Student: The target is calcium-binding protein SPEC 2D from Strongylocentrotus purpuratus.

Target sequence: MAANLLFSEDQIKEYKTKFDAFDRNNDGNFPTMFLGNAMKSVGHVLTAAELENSRRVRKGTTTFPQFLAMILDKKCRKVFKAMDKDDKDKLLSADEVRQAMLSFDRQITEDKIKEMIEKADFPNDGKCSLEEFVKMVMNFC

Starting minibinder: SDREIKLAVIAIASRLGKRELEEYSEELREKTRRARSDRERNFWWRLELYNVYRLIRLEAAEAARA

Co-folded model of the target and the binder:
């Protein structure tokens, strides 16, 4: 698996190891009743509402892509909230996006960040939504 | 050109509804499984992950309205 801004190769290997500990039948999923414990093992605590929603919509099992996507959601939302000074419009300025990206990847250069933001061409008057932020950090910086 | 294709697919996927995303997820999973190189597999796997993330966000929005 190639590294990206959100997860290093070592992080992905760690997440897979934790996932496999819950996938005792080695069939590519674990019972969603264990989702809270699995997320906690990788440093994320789900609310009761998040757990109930996950049980309602996932048909009882959680796959590795689903597990990793939930980690992605928690990480991006945490960083996004930390950088959004206004916290009301749910959008990041270009400078806030820059700071968020630096929190993900210590080795990324300022020039690369500038290039990524320019190529992203955010539609909300140059401001970045959570969805746009996720697309940027996953695609391809 | 792989980057351009990824960006186009993600742009399309970000406009899909839940049912379309579920169908697309199955297609991406199959392409990931059938990939013949680590580079091709990583390309499809990242698109699959993004698509699954979109499903999680749509499910959360549905729960908030219920």
């Amino acid at each position: 698996m190639a590294a990206n801004l959100l997860f290093s190769e070592d992080q992905i290997k760690e997440y897979k190891t934790k996932f496999d500990a819950f996938d005792r039948n080695n069939d590519g999923n674990f019972p969603t009743m264990f989702l809270g414990n699995a997320m906690k093992s990788v440093g994320h605590v789900l609310t009761a509402a998040e757990l109930e929603n996950s049980r309602r919509v996932r048909k009882g099992t959680t796959t590795f892509p689903q597990f990793l996507a939930m980690i992605l959601d928690k990480k991006c939302r945490k960083v996004f909230k930390a950088m959004d000074k206004d916290d009301k419009d749910k959008l990041l300025s270009a400078d806030e996006v820059r700071q968020a990206m630096l929190s993900f990847d210590r080795q990324i250069t300022e020039d690369k960040i500038k290039e990524m933001i320019e190529k992203a061409d955010f539609p909300n008057d140059g401001k970045c939504s959570l969805e746009e932020f996720v697309k940027m950090v996953m695609n391809f910086c | 050109s792989d980057r351009e294709i990824k960006l186009a697919v993600i742009a399309i996927a970000s406009r899909l509804g839940k049912r379309e995303l579920e169908e697309y997820s199955e297609e991406l999973r199959e392409k990931t499984r059938r990939a013949r190189s680590d580079r091709e597999r990583n390309f499809w796997w990242r698109l699959e992950l993004y698509n699954v993330y979109r499903l999680i966000r749509l499910e959360a929005a549905e729960a908030a309205r219920a």

All structures and outcomes here are computed predictions, untested by experiment.

The first mutant changes the binder's R to L at position 46 and Y to W at position 53. What happens?

Tutor: Predicted affinity rises, making this the current lead. Both edits are in helix 3. L46 gives up arginine's hydrogen bond to the backbone of target M138 and rests against M138 and C141. W53 keeps tyrosine's contacts with target L72, D73 and V134, adds L130 and E131, and hydrogen-bonds to D73. The larger ring may fill this surface better, though either edit could be responsible.

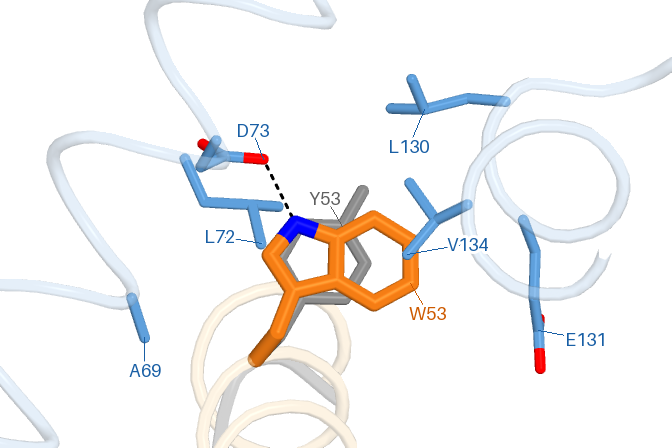
Y to W at position 53 near target L72, D73 and V134, with the old side chain gray, the new orange and target residues blue. Dashes in these pictures mark polar contacts in a single prediction; the discussion ignores those that don't recur across predictions.

Student: What about L to A at position 49?

Tutor: The modelled interaction gets much stronger, so the edit stays. This helix 3 alanine still meets target L68 and A69 but no longer M138, while binder R3 and S14 gain contacts with target C141 and K135. A smaller side chain probably lets the binder settle more comfortably.

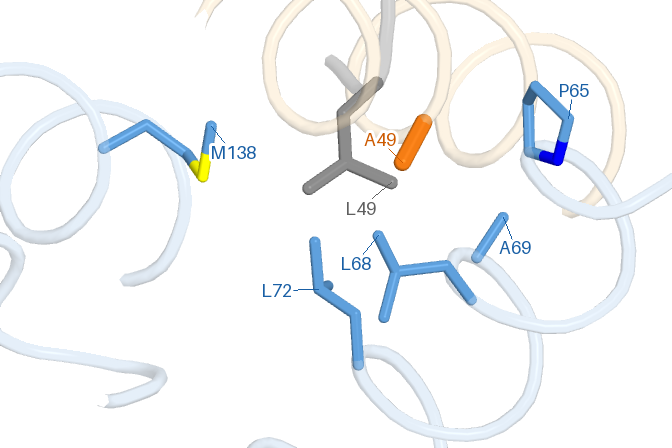
L to A at position 49, beside target L68, A69 and M138.

Student: And L to K at position 7 with E to K at position 59?

Tutor: Predicted affinity hardly moves, and the current lead stands. In helix 1, K7 only grazes target N139, where leucine sat. In helix 3, K59 loses glutamate's contact with target V57. Neither contact seems essential.

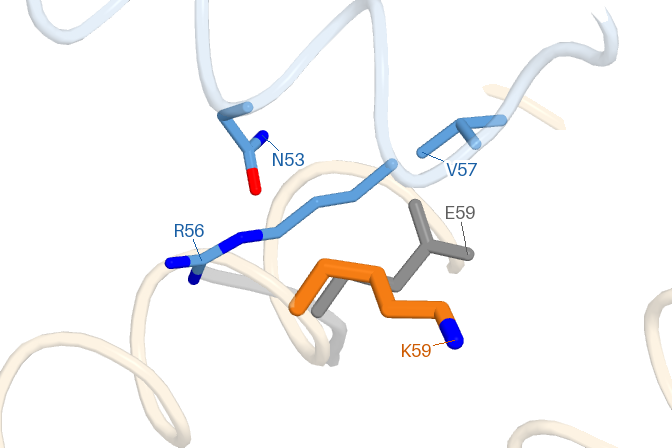
E to K at position 59, with target R56 and V57.

Student: Suppose we change R to A at position 3 and I to N at position 56.

Tutor: It is about as good a predicted binder, so neither edit is kept. A3, in helix 1, lets go of target C141. In helix 3, isoleucine lies against target A69 and M70, whereas asparagine just brushes A69, so that hydrophobic contact appears dispensable.

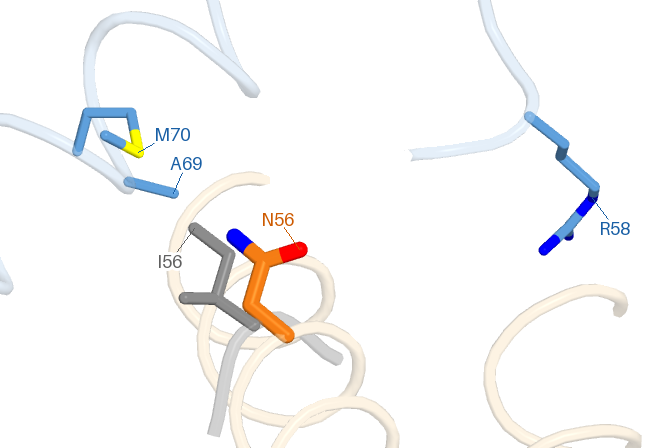
I to N at position 56, near target R58, A69 and M70.

Student: How do K to A at position 6 and W to Y at position 53 fare?

Tutor: The modelled interaction is about as strong, and the current lead remains. A6, in helix 1, touches target F140 but loses lysine's hydrogen bond to its backbone. Y53 gives up target L130, E131 and the hydrogen bond to D73. The contacts don't explain why these losses cost so little.

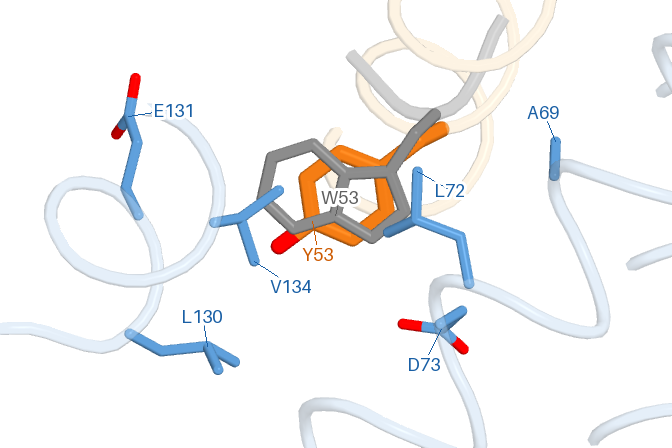
W to Y at position 53, among target D73, L130 and E131.

Student: What does A to E at position 60 do?

Tutor: It leaves predicted affinity level and isn't kept. Alanine has no lasting target contact from this helix 3 site, while glutamate forms a salt bridge with target R77. The attraction may only offset the cost of taking those charges partly out of water.

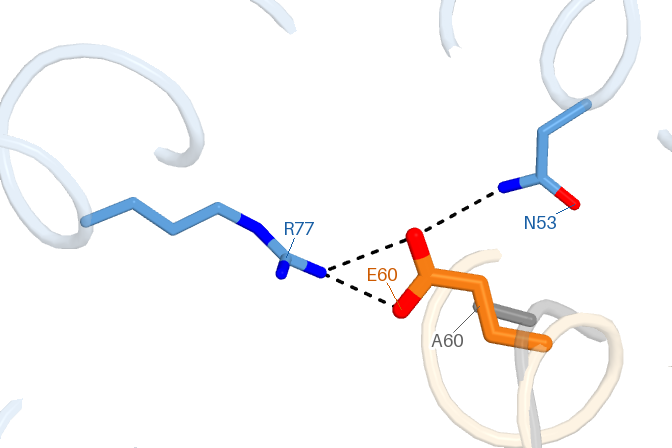
A to E at position 60, with target N53 and R77.

Student: And R to F at position 39, together with I to N at position 56?

Tutor: Predicted binding is essentially unchanged, so both are set aside. Phenylalanine, in helix 3, meets target M1 as arginine does. N56 trades isoleucine's contacts with target A69 and M70 for a light touch on R58 and A69.

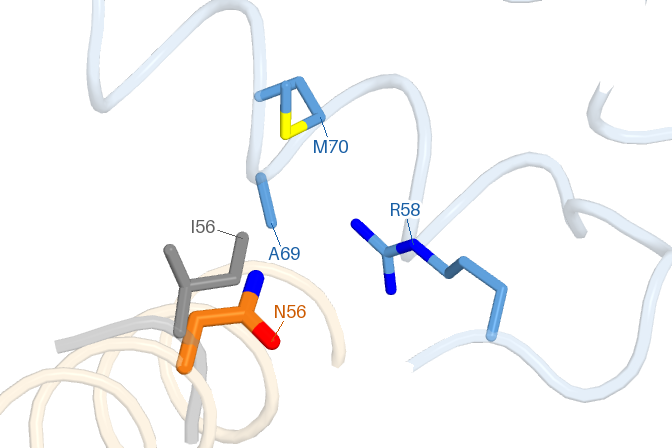
I to N at position 56, beside target R58, A69 and M70.

Student: What about A to I at position 13 and I to D at position 56?

Tutor: This mutant is a better predicted binder and becomes the current lead. Position 13, in helix 1, has no consistent target contact before or after. D56 exchanges the contacts with target A69 and M70 for a salt bridge to R58, which neutral asparagine cannot form. That charge pair is a plausible cause, although I13's contribution isn't separated out.

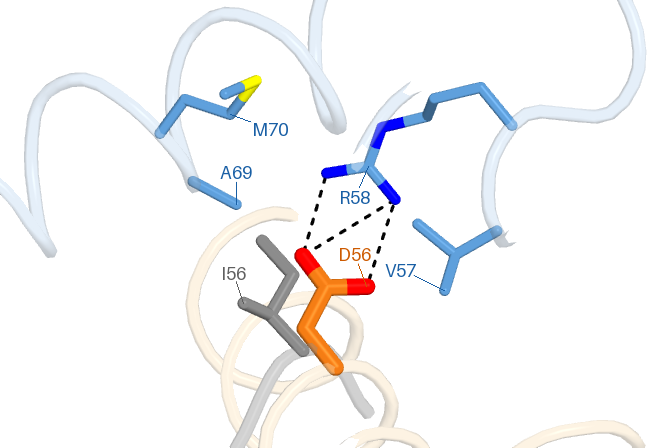
I to D at position 56, with target R58, A69 and M70.

Student: Does A to E at position 63 matter?

Tutor: Predicted affinity holds steady, so alanine stays. Near the end of helix 3, either residue only skims target R56, and glutamate forms no salt bridge with it.

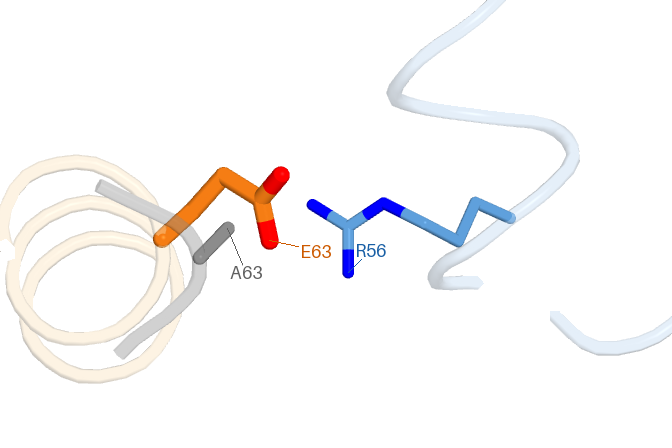
A to E at position 63, near target R56.

Student: And R to S at position 57?

Tutor: Predicted affinity falls sharply, and the edit is rejected. R57, in helix 3, forms a salt bridge with target E131 despite lying near the positive target R77. Serine is short and uncharged, so losing that bridge may be the cause. The mutant cannot be placed reliably on the target, however, leaving its contacts unknown.

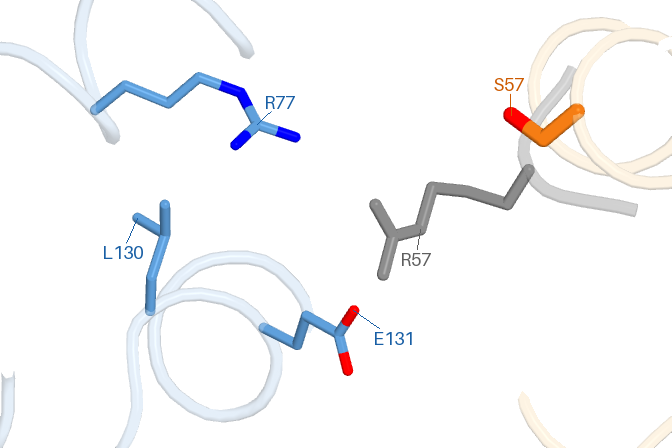
R to S at position 57, with target R77, L130 and E131.

Student: What happens with N to V at position 42 and W to E at position 45?

Tutor: The modelled interaction gets much weaker, so neither helix 3 edit is kept. V42 still touches target E9 and I12 but lacks asparagine's hydrogen bond to E9. Tryptophan spans target K16, F64 and P65, while glutamate reaches only F64. Replacing a broad ring with a charge probably suits this largely nonpolar patch poorly, though the lost hydrogen bond may also matter.

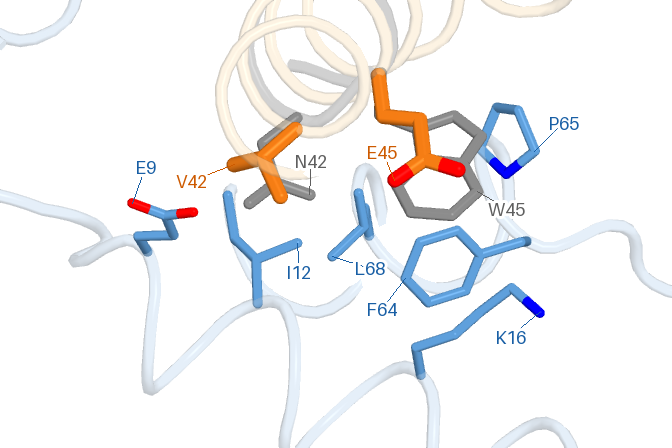
W to E at position 45 and N to V at position 42, near target E9, I12, K16 and F64.

Student: How about K to A at position 6 by itself?

Tutor: That is a far poorer predicted binder, so lysine stays. In the current lead, K6 lies against target N139 and C141 and hydrogen-bonds to their backbones, while alanine holds no stable contact. The same edit makes little difference in the earlier mutant with Y53, A13 and I56, so lysine's value seems to depend on the surrounding design.

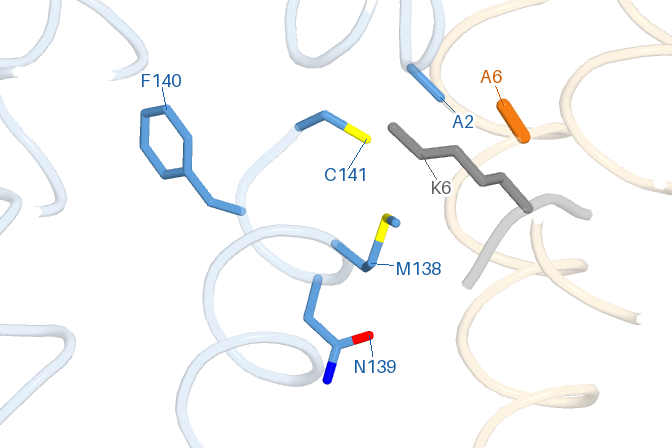
K to A at position 6, beside target N139, F140 and C141.

Student: And E to F at position 48?

Tutor: There is no real shift in predicted affinity, and E48 remains. Both side chains touch target P65 from helix 3, and the ring finds no additional partner.

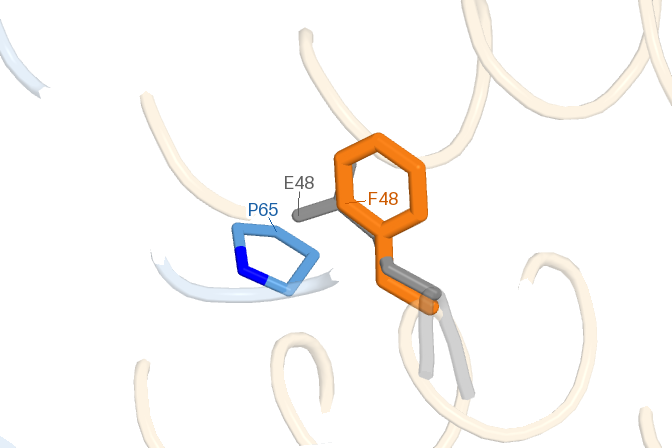
E to F at position 48, next to target P65.

Student: What of I to V at position 10 with R to P at position 39?

Tutor: The modelled interaction stays much the same, and neither is adopted. In helix 1, the shorter valine keeps target M138 and N139 but loses K135. Position 39 is peripheral, with arginine grazing target E9 and proline grazing M1 and E9.

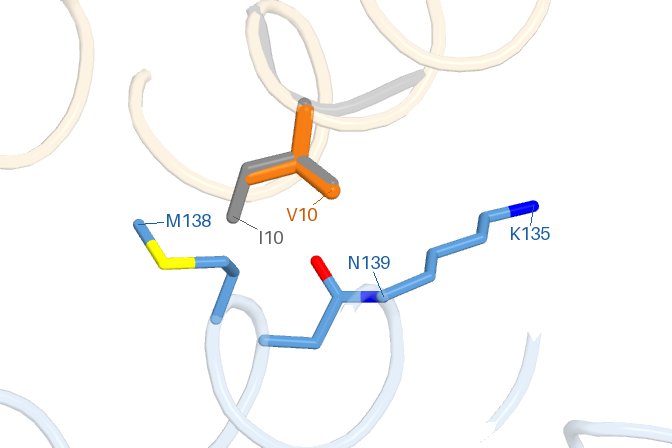
I to V at position 10, with target K135, M138 and N139.

Student: What follows from E to Q at position 59?

Tutor: Predicted affinity is similar, so the current lead holds. Glutamine loses the salt bridge to target R56 and most of the contact with V57, suggesting that this charge pair contributes little.

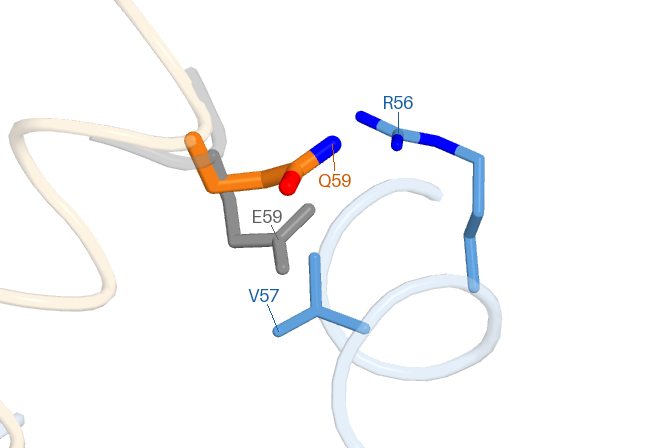
E to Q at position 59, near target R56 and V57.

Student: And A to V at position 49 plus D to T at position 56?

Tutor: Predicted affinity falls steeply, and both are discarded. V49 adds target P65 to its contacts with L68 and A69, while binder W45 loses P65. T56 forfeits the salt bridge, only brushing target N53, V57 and R58. Crowding at 49 would fit leucine's poorer showing there, but the missing charge could matter too.

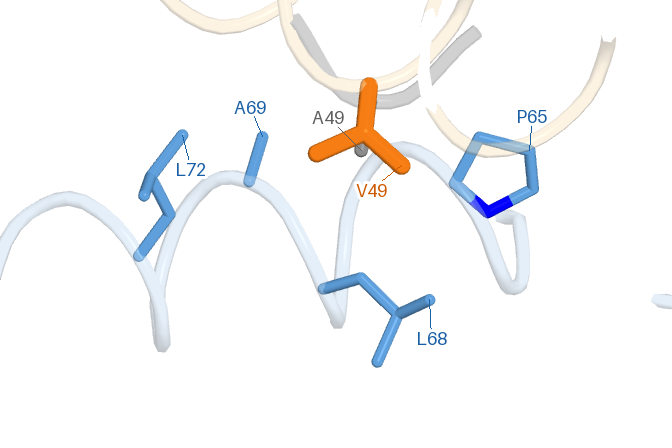
A to V at position 49, among target P65, L68 and A69.

Student: How about L to R at position 7 and R to K at position 39?

Tutor: It is a comparable predicted binder and isn't carried forward. R7 leaves target N139 and sits near target K119, a like charge, without an evident penalty. K39, like arginine, makes only glancing contact.

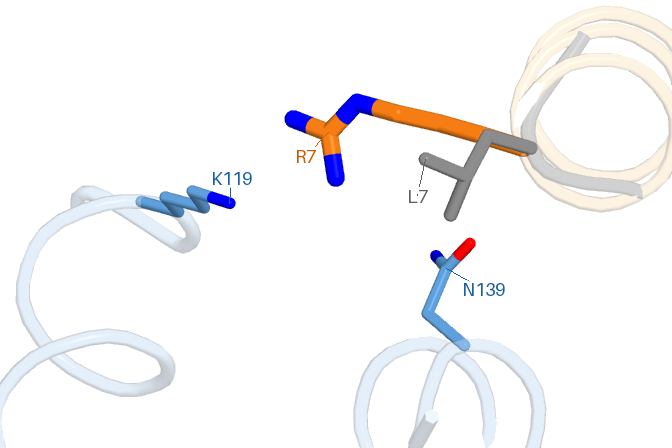
L to R at position 7, with target K119 and N139.

Student: And L to P at position 7 with E to D at position 48?

Tutor: The modelled interaction is neither clearly stronger nor weaker, so the current lead stays. Proline retains only a trace of leucine's contact with target N139, and aspartate meets target P65 as glutamate does.

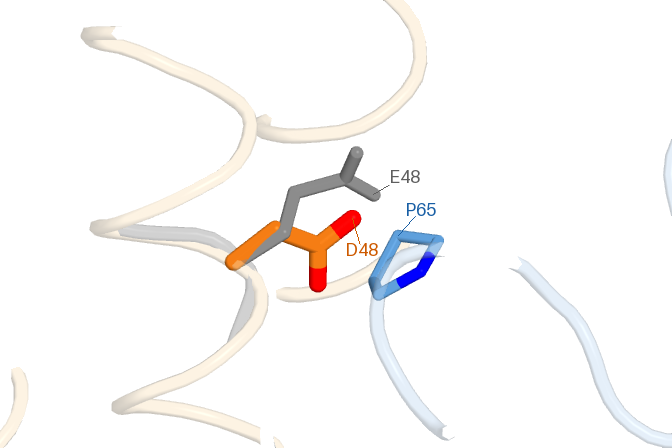
E to D at position 48, beside target P65.

Student: Which design comes out best overall?

Tutor: The one carrying I13, L46, A49, W53 and D56, a far better predicted binder than the start, with a confidently modelled interface.

Its sequence: SDREIKLAVIAIISRLGKRELEEYSEELREKTRRARSDRERNFWWLLEAYNVWRLDRLEAAEAARA

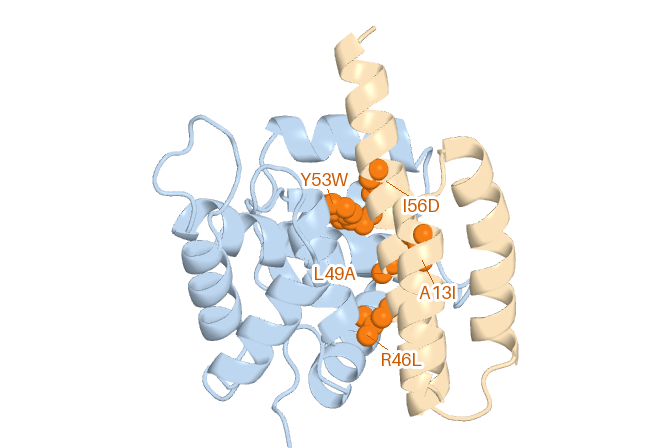
The whole final complex, with the target pale blue, the binder pale orange and side chains that differ from the start as orange spheres.

Student: So what does this target want from a binder?

Tutor: The predictions favor an interface carried by helix 3, with a small residue at 49 against target L68 and A69, flanked by aromatic rings. Binder W45 covers target K16, F64 and P65, Y50 meets target V134, K135 and M138, and W53 lies on target L72 and D73, though tyrosine can serve at 53 in one combination. Binder L46 ends up against target F7 and I12.

Around that core, they favor arginine at 57 for target E131, probably aspartate at 56 for target R58, and possibly a hydrogen-bond donor at 42 for target E9. In the best design, helix 1 also needs its lysine at 6, which holds the backbone of the target's tail.

They argue against serine at 57, bulk at 49, and the pairing of V42 with E45. The edits tried at 3, 7, 10, 39, 48, 59, 60 and 63 offer little, so an extra salt bridge does not automatically raise predicted affinity.